# Reading a Binder Interface on SarX

The target is SarX, an HTH-type transcriptional regulator from *Staphylococcus aureus*.

Target sequence: MNTEKLETLLGFYKQYKALSEYIDKKYKLSLNDLAVLDLTMKHCKDEKVLMQSFLKTAMDELDLSRTKLLVSIRRLIEKERLSKVRSSKDERTIY

Starting binder, 75 residues, the first template: SSEEKRLALGVVARTFRRLMRAVEEDEDDDERDERARAAVESMRRALERALADDDDDDEELVRHLRRLARAARRL

Computed backbone of the complex, before any changes:
């Protein structure tokens, strides 16, 4: 990675961080929370999706730990951006 | 619109992680590099759509998105 590319990436990172801080301040959500929401909109559409299947997909695509992903899902449910229902004894679904 | 801005925020977050993954991995991978470039282009387009709609909702958000779009064009 050369110096010019590093400076460009750092400039982008600074603006990304400033945006992330603003979103946290105003909405109490992280940009990761918004990525999780976007992924649910793409993979869940108007259908229920098994939680285990979504978690596997999201961990791969978003490079997030299971723990961070579950925290984001809980936060989104608390703010009424997602719904969660229990479809079987040990399975849960999300929308 | 507010919907286009929300969608852009989601795309930005996903693109950032893909860029960081591409930077942190030492192994040269043409498919990963291509996915990172495609993600950046998709992010640029999403930011342009979000900024094209001049509504009155949140001027501070718009300023952040403009700065980010400018930085993204340099990537």
């Amino acid at each position: 990675m050369n110096t010019e590319k590093l400076e460009t990436l750092l400039g982008f990172y600074k603006q990304y961080k400033a945006l992330s801080e603003y979103i946290d301040k105003k909405y109490k959500l992280s940009l990761n929370d918004l990525a999780v929401l976007d992924l649910t909109m793409k993979h869940c559409k108007d259908e229920k999706v098994l939680m285990q299947s979504f978690l596997k997909t999201a961990m791969d695509e978003l490079d997030l730990s299971r723990t961070k992903l579950l925290v984001s899902i809980r936060r989104l449910i608390e703010k009424e951006r997602l719904s969660k229902v229990r479809s079987s004894k040990d399975e849960r679904t999300i929308y | 619109s507010s919907e286009e801005k929300r969608l852009a925020l989601g795309v930005v977050a996903r693109t950032f992680r893909r860029l960081m993954r591409a930077v942190e991995e030492d192994e040269d991978d043409d498919e990963r590099d291509e996915r990172a470039r495609a993600a950046v282009e998709s992010m640029r387009r999403a930011l342009e759509r979000a900024l094209a709609d001049d509504d009155d909702d949140d001027e501070e958000l718009v300023r952040h998105l403009r700065r980010l779009a400018r930085a993204a064009r340099r990537l």

Every structure and every binding effect described here is computed; none of these binders has been made or measured.

## Helix 3 and the loop before it

Once Arg21Leu, Asp58Glu, Leu61Trp and Leu68Arg are in the sequence, affinity is predicted to be far lower. In the template, the binder's Arg21 (helix 1) forms a salt bridge with target Asp63. Its Asp58, in the loop before helix 3, hydrogen-bonds to target Tyr22 and pairs with target Lys26. On helix 3, Leu61 rests on target Tyr22, and Leu68 on target Phe12, Gln15 and Tyr16. The variant has no reliably modelled pose, so its new contacts cannot be read. Leu68Arg probably contributes, since it sets a charge against a largely aromatic surface, but four changes arrive together. The template stays.

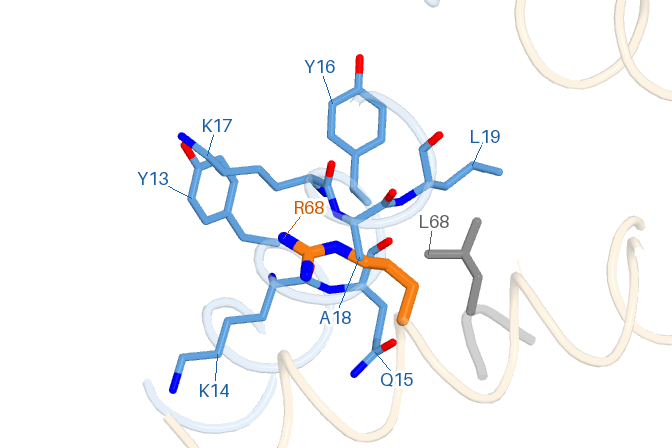
Leu68Arg laid onto the template's pose, with the old side chain gray, the new one orange, and target residues including Gln15, Tyr16 and Leu19 blue. Throughout, dashed lines are the polar contacts of just the one model drawn; the description keeps to bonds found in a majority of the models.

The Arg14Lys, Glu60Asp, Leu61Val, Ala71Arg form of the binder is predicted to grip the target less tightly. On helix 1, Lys14 gives up Arg14's contact with target Leu62 and hydrogen-bonds to the backbone of target Glu61. On helix 3, Asp60 and Val61 still touch target Tyr22, while Arg71 keeps Ala71's contacts with target Phe12 and Gln15 and adds Gly11. The contacts do not explain the loss. The template is kept.

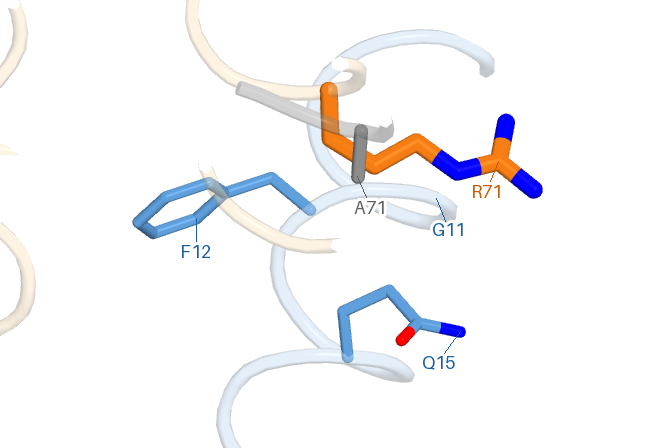
Ala71Arg beside target residues Gly11, Phe12 and Gln15.

## Phe16 and its aromatic neighbors

Predicted affinity for the target after Phe16Ile, Leu61Ser and Leu68Phe: much reduced. Phe16, on helix 1, sits against target Tyr13 and Tyr16 in the template; Leu61 and Leu68 cover target Tyr22 and the Phe12–Tyr16 stretch. The model is not sure how this variant docks. Ser61 is a plausible weak point, being small and polar where a leucine met an aromatic ring. The template does not change.

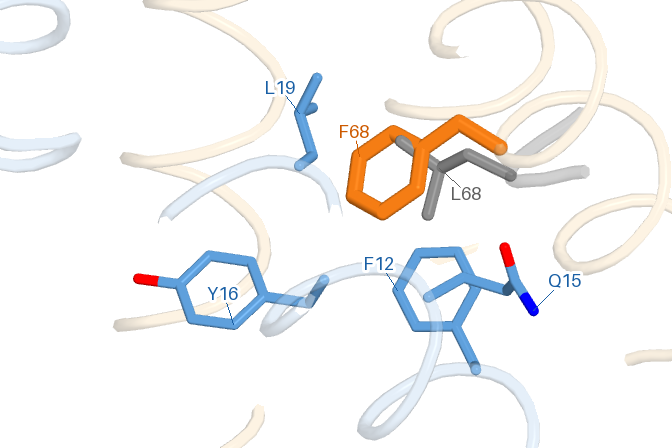
Leu68Phe near target residues Phe12, Gln15, Tyr16 and Leu19.

The Arg14Ser, Phe16Leu, Leu68Tyr variant probably binds far less strongly, according to the predictions. The template's Arg14 contacts target Leu62, Phe16 covers the two target tyrosines, and Leu68 covers target Phe12, Gln15 and Tyr16. Again the docked position is uncertain, so the replacements' contacts are unknown. Leu16 stays hydrophobic but lacks the ring that faced Tyr13 and Tyr16, which may matter. The template carries on unchanged.

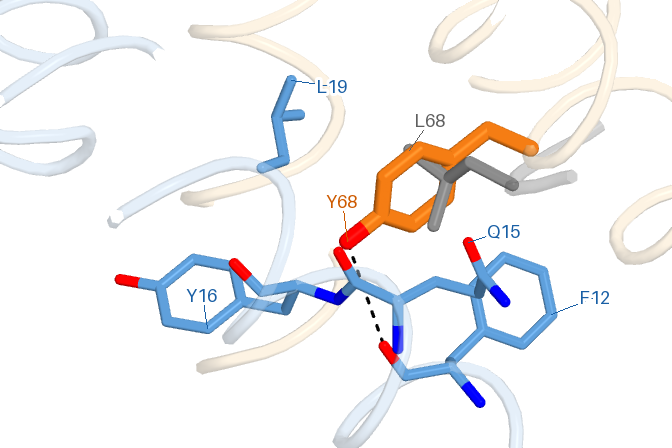
Leu68Tyr near target residues Phe12, Gln15, Tyr16 and Leu19.

The Phe16Arg, Arg18Glu, Val23Glu and Asp58Glu mutations are predicted to compromise affinity for the target severely. Apart from Phe16 and Asp58, the sites are marginal: Arg18 comes only lightly near target Glu61, and Val23 near target Met1 and Leu9. No dependable pose emerges. Arg16 probably hurts, because it swaps an aromatic side chain for a charged one against two tyrosines. The template remains in place.

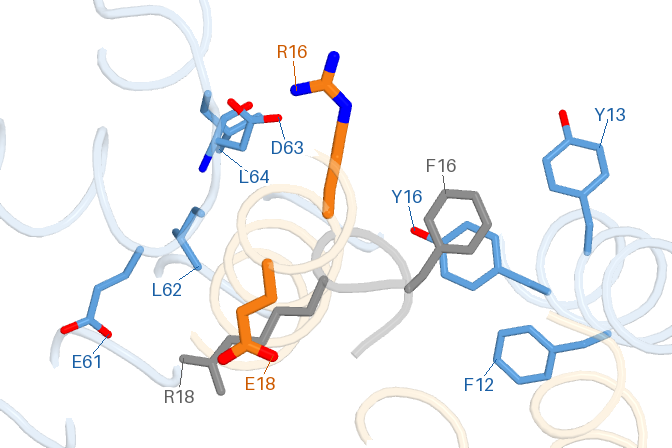
Phe16Arg and Arg18Glu laid onto the template's pose, with target residues including Tyr13, Tyr16 and Glu61.

## Val12 and the middle of helix 1

Once Val12Ala, Arg17Ala and Leu65Met are in the sequence, affinity is predicted to be about unchanged. Ala12 makes only slight contact with target Tyr16, where Val12 sat firmly. Ala17 loses Arg17's hydrogen bonds to target Asn32 and to the backbone of target Leu62. Met65, on helix 3, stays as loosely near target Leu19 as Leu65 was. Asp58 gains a hydrogen bond to target Tyr27, which may offset part of the loss. With no clear gain, the template is retained.

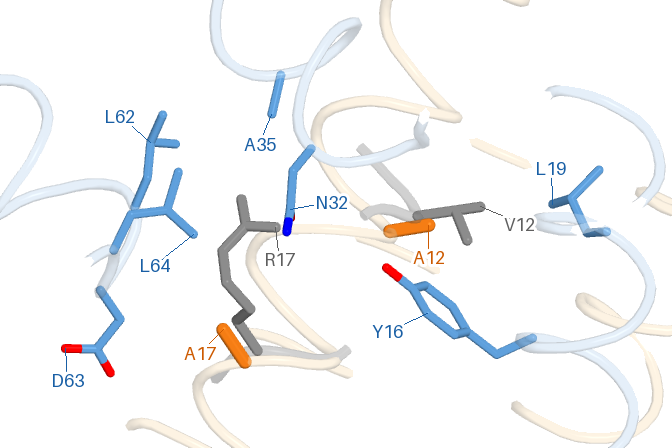
Arg17Ala and Val12Ala, with target residues including Tyr16, Asn32 and Leu62.

The Val12Tyr, Arg18Asp, Leu68Ile form of the binder is predicted to grip the target far less tightly. Val12 and Leu68 both contact target Tyr16 in the template, and Arg18 hovers near target Glu61. The variant's pose cannot be trusted. Asp18 may be part of the problem, since it brings a negative charge toward the negative Glu61. The template holds.

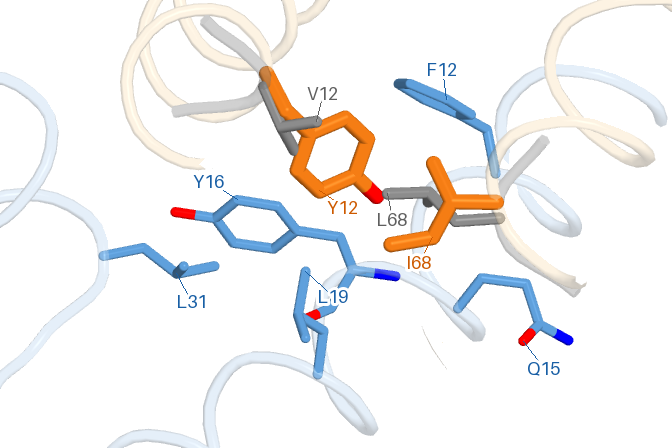
Leu68Ile and Val12Tyr near target residues including Phe12, Tyr16 and Leu31.

## The first turns of helix 1

Predicted affinity for the target after Ser2Ile, Arg6Phe, Ala13Ser and Arg49Ala: improved. Ser2 had no steady contact; Ile2 meets target Tyr27. Arg6 touched only target Met41, whereas Phe6 reaches target Tyr27, Leu29, Leu34 and Arg81. Ser13 keeps Ala13's contact with target Leu31, adds Ala35, and hydrogen-bonds to target Tyr16 and the backbone of Leu31. Position 49, on helix 2, contacts nothing before or after. The larger hydrophobic side chains at 2 and 6 likely help, though their shares cannot be separated. This variant becomes the new template.

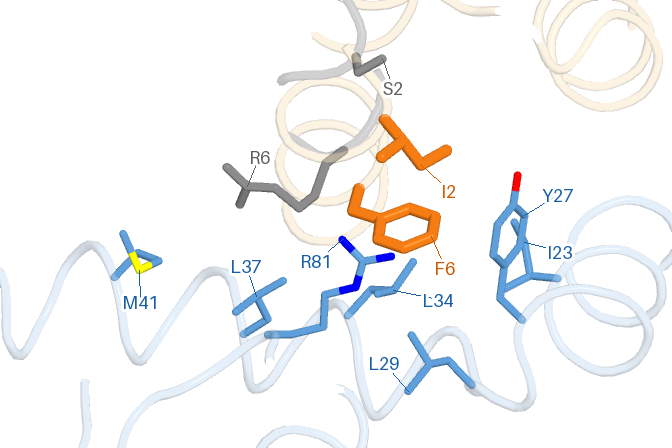
Arg6Phe and Ser2Ile among target residues including Tyr27, Leu34 and Arg81.

The Gly10Leu, Asp58Ile, Arg74His variant probably binds far less strongly, the predictions say. Gly10 lies lightly against target Leu34, Ala35 and Asp38. Asp58 now hydrogen-bonds to target Tyr22 and Tyr27 and pairs with Lys26, and Arg74, on helix 3, touches target Thr8. The variant's placement is unreliable. Ile58 cannot replace the charge that faced Lys26, a likely cost. The template is unaltered.

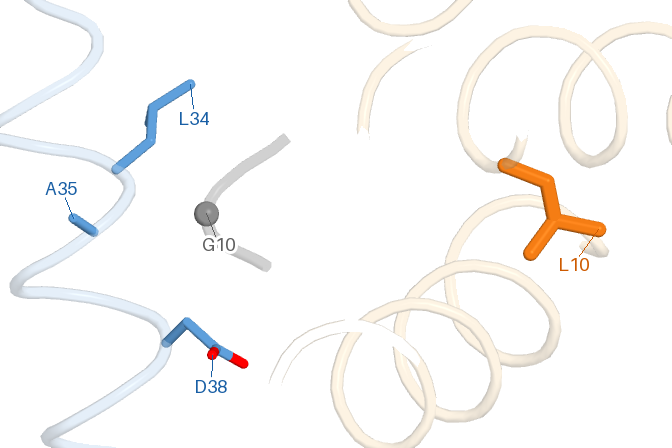
Gly10Leu laid onto the template's pose, beside target residues Leu34, Ala35 and Asp38.

The Ser13Leu, Asp58Tyr and Leu75Ile mutations are predicted to compromise affinity for the target heavily. Leu13 loses both of Ser13's hydrogen bonds and its contact with target Leu31, touching target Tyr16 and Ala35 instead. Tyr58 keeps only a light contact with target Tyr27. Ile75, near the C-terminus, still covers target Thr8, Leu9 and Phe12. Losing the negative charge opposite Lys26 is again a probable factor. The template stands.

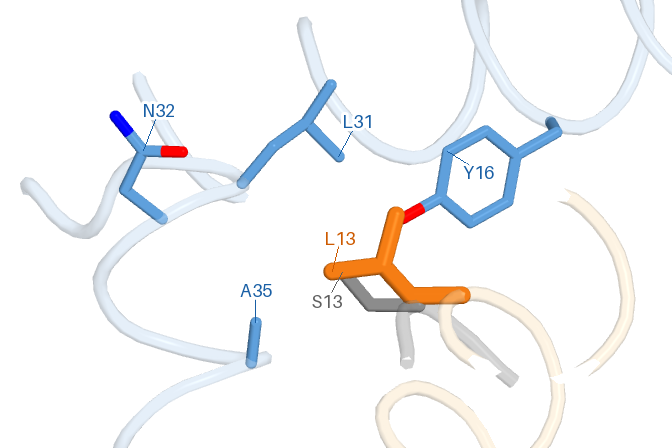
Ser13Leu near target residues Tyr16, Leu31, Asn32 and Ala35.

Once Phe6Leu, Leu7Arg, Ser13Ala and Phe16His are in the sequence, affinity is predicted to be lower. Leu6 keeps only target Leu34 of Phe6's four partners. Arg7 holds target Met41 but loses Leu37, Ala13 loses Ser13's hydrogen bonds, and His16 no longer meets target Tyr13. The smaller side chain at position 6 probably covers too little surface. The same template goes forward.

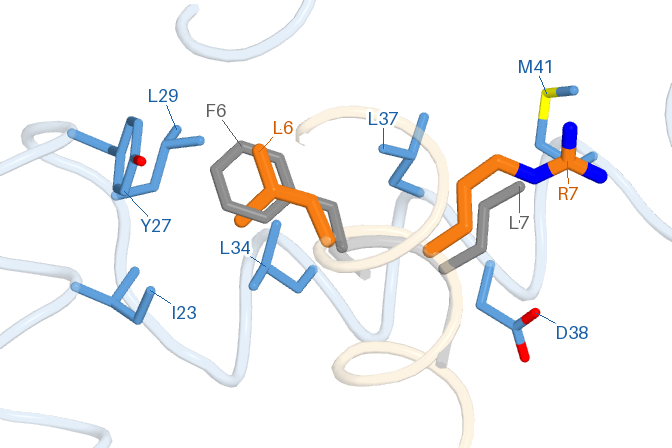
Phe6Leu and Leu7Arg, with target residues including Tyr27, Leu34 and Met41.

## Where helix 1 and helix 3 share the target

The Met20Phe, Arg21Leu, Leu61Trp, Arg67Val form of the binder is predicted to grip the target far less tightly. In the template, Met20 touches target Leu9, Arg21 hydrogen-bonds to the backbone of target Glu61, Leu61 covers target Tyr22, and Arg67 lies along target Gln15. The variant lacks a credible docked pose. Leu21 has no polar group to replace Arg21's hydrogen bond, which may count against it. The template is not replaced.

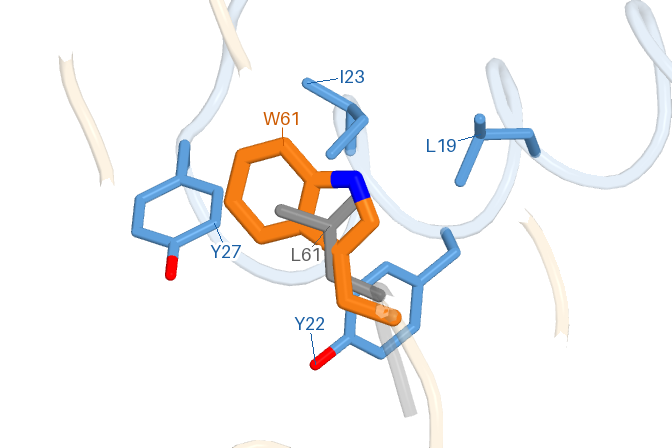
Leu61Trp near target residues Leu19, Tyr22, Ile23 and Tyr27.

Predicted affinity for the target after Gly10Thr, Phe16Trp and Leu68Val: reduced. Thr10 now rests on target Leu34. Trp16 keeps target Phe12, Tyr13 and Tyr16 and adds Leu9, while Val68 exchanges target Tyr16 for Leu19. Elsewhere, Ser13 loses its hydrogen bond to the backbone of target Leu31, and Phe6 loses Arg81. Gains and losses look balanced, so the contacts do not settle the reason. The template persists.

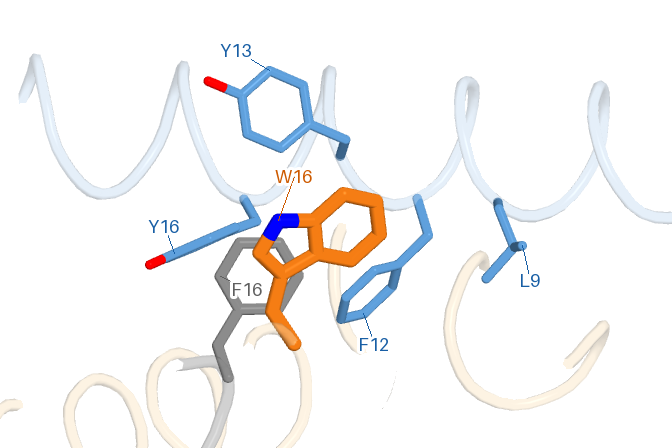
Phe16Trp among target residues Leu9, Phe12, Tyr13 and Tyr16.

The Ser13Trp, His64Val, Arg67Gln variant probably binds less strongly, by prediction. Trp13 contacts target Tyr16 and Leu31 but loses Ser13's hydrogen bonds. Val64 keeps target Leu19 and drops Ala18 and Tyr22, while Gln67 gains a hydrogen bond to target Gln15. Valine's smaller size may explain the lost reach at position 64. The template is left alone.

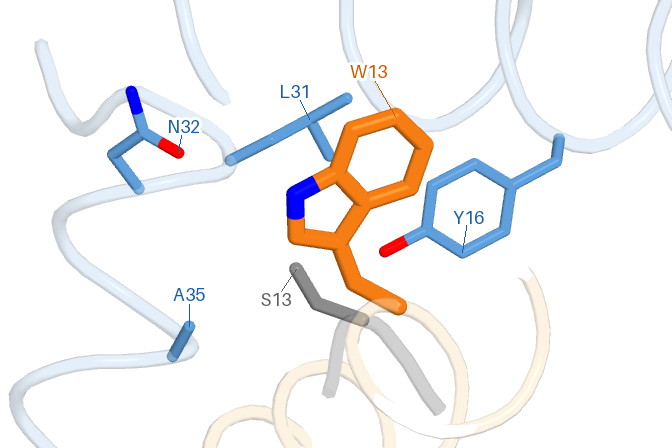
Ser13Trp near target residues Tyr16, Leu31, Asn32 and Ala35.

## Positions 14 and 17, and the ends of the interface

The Leu9Ile, Arg17Lys and Arg74Ala mutations are predicted to boost affinity for the target. Ile9 keeps target Leu19 and Leu34 and adds Ile23. Lys17 preserves the hydrogen bond to the backbone of target Leu62 and adds one to Asn32. Ala74 still touches target Thr8. Glu3 exchanges its salt bridge with target Arg81 for contact with Val85. The added polar contact at 17 may help, but the three changes are not separated. This variant becomes the template.

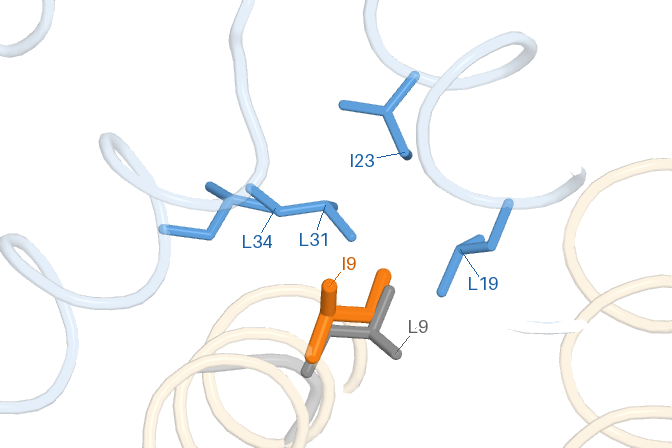
Leu9Ile among target residues Leu19, Ile23, Leu31 and Leu34.

Once Arg14Met, Leu61Met and Leu68Phe are in the sequence, affinity is predicted to be lower. Arg14 forms salt bridges with target Asp38 and Glu61, despite the like charge of nearby Lys42; Met14 keeps only target Ala35 and Leu62. Met61 still covers target Tyr22, but Phe68 retains only Phe12. The whole pose shifts. Methionine's lack of charge probably costs something at position 14. The template remains.

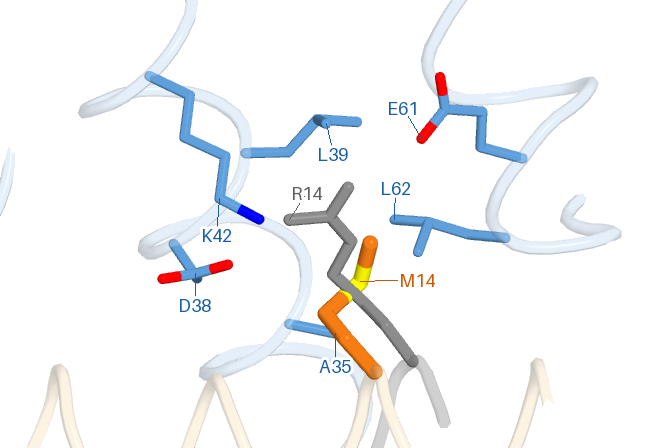
Arg14Met near target residues including Asp38, Lys42 and Glu61.

The Glu3Arg, Ser13Tyr, Arg14Lys, Leu68Phe form of the binder is predicted to grip the target far less tightly. Arg3 loses Glu3's contacts with target Lys84 and Val85. Tyr13 gains a hydrogen bond to target Asn32 but loses the one to the backbone of Leu31. Lys14 loses both salt bridges, while Phe68 keeps all of Leu68's partners. Arg3 is probably repelled by the positive Lys84. The template is retained.

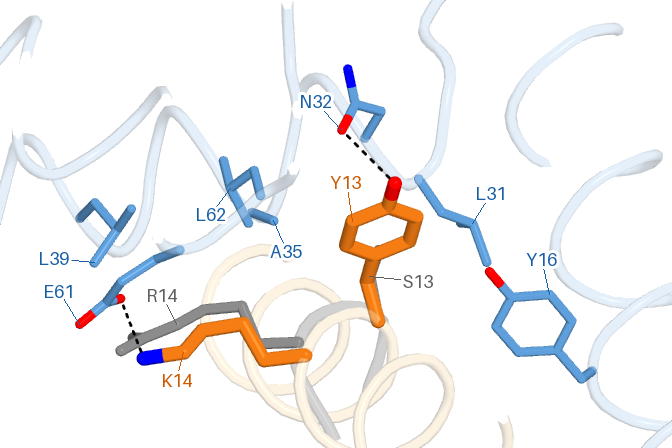
Arg14Lys and Ser13Tyr, with target residues including Leu31, Asn32 and Glu61.

Predicted affinity for the target after Lys17Arg, Asp58Glu, Leu65Lys and Arg67Tyr: much reduced. Arg17 keeps target Asn32 but loses the bond to the backbone of Leu62. Glu58 still pairs with target Lys26 and bonds to Tyr22, but not to Tyr27. Lys65 loses target Leu19, and Tyr67 stays on Gln15. A charged lysine is likely a poor substitute for leucine against Leu19. The template does not move.

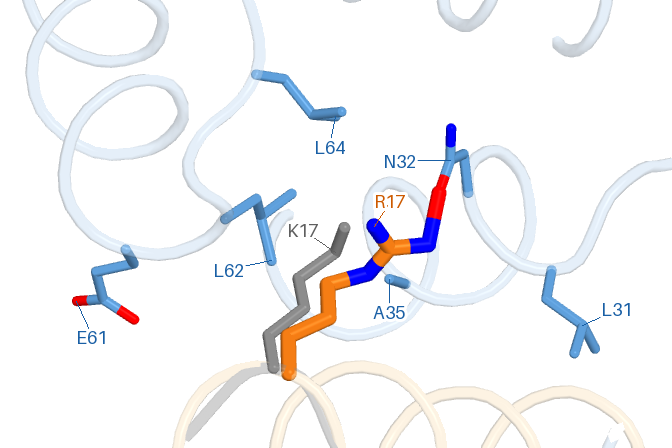
Lys17Arg near target residues including Asn32, Glu61 and Leu62.

The Glu3Ser, Gly10Tyr, Arg14Met, Ala71Phe variant probably binds far less strongly, the model suggests. Ser3 and Met14 have no steady contacts. Tyr10 spreads over target Leu31, Leu34, Ala35 and Asp38, and Phe71 extends from target Phe12 to Thr8, Gly11 and Gln15. Meanwhile Ser13 loses its bond to the backbone of Leu31. The bulky ring in place of glycine may crowd its neighbors. The template is unchanged.

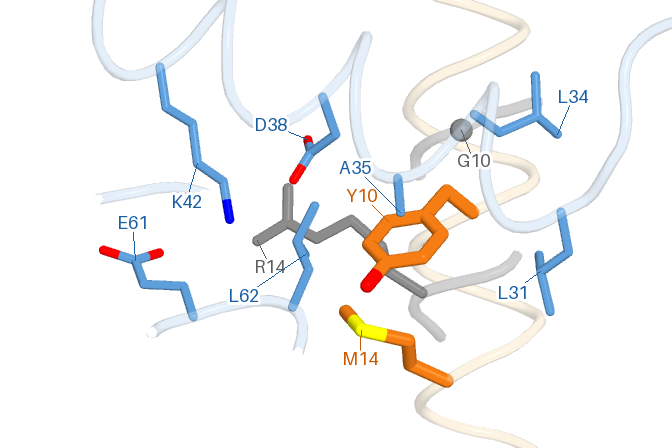
Arg14Met and Gly10Tyr, with target residues including Leu34, Asp38 and Glu61.

## The best design

The best design is the template set by Leu9Ile, Arg17Lys and Arg74Ala, built on Ser2Ile, Arg6Phe, Ala13Ser and Arg49Ala. Its predicted affinity is far higher than the starting binder's.

Best binder sequence: SIEEKFLAIGVVSRTFKRLMRAVEEDEDDDERDERARAAVESMRRALEAALADDDDDDEELVRHLRRLARAARAL

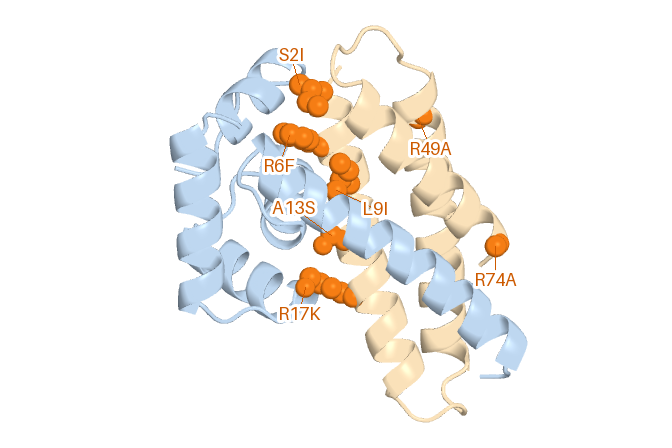
The whole complex, target pale blue and binder pale orange, with side chains that differ from the start as orange spheres.

## What this target wants from a binder

The predictions favor a helix 1 that is hydrophobic where it meets the target's core and polar at selected points. Position 6 wants a large aromatic side chain; phenylalanine arrives with a gain, and leucine there accompanies a loss. Position 9 accepts isoleucine. Position 16 favors phenylalanine: isoleucine, leucine, arginine, histidine and tryptophan all appear in weaker variants. Position 13 suits small serine, with alanine and three bulkier residues all in weaker company. Glycine is the safest choice at 10.

Around these, charge needs matching. Arginine at 14 can pair with target Asp38 and Glu61. Lysine at 17 does well, although the alanine variant held its own in the first template, so this position is not indispensable. Glutamate at 3 is better kept than changed to arginine or serine.

In the loop, aspartate at 58 looks especially valuable: every variant that alters it is predicted to be much weaker, even with glutamate, which keeps the charge. On helix 3, leucine is favored at 61 and 68, and a hydrophobic side chain at 65.

Avoid charges on the aromatic surface, negative charge near target Glu61, and bulk at positions 10 and 13. Because every variant combines several changes, these remain predicted preferences of positions, not proven effects of single residues.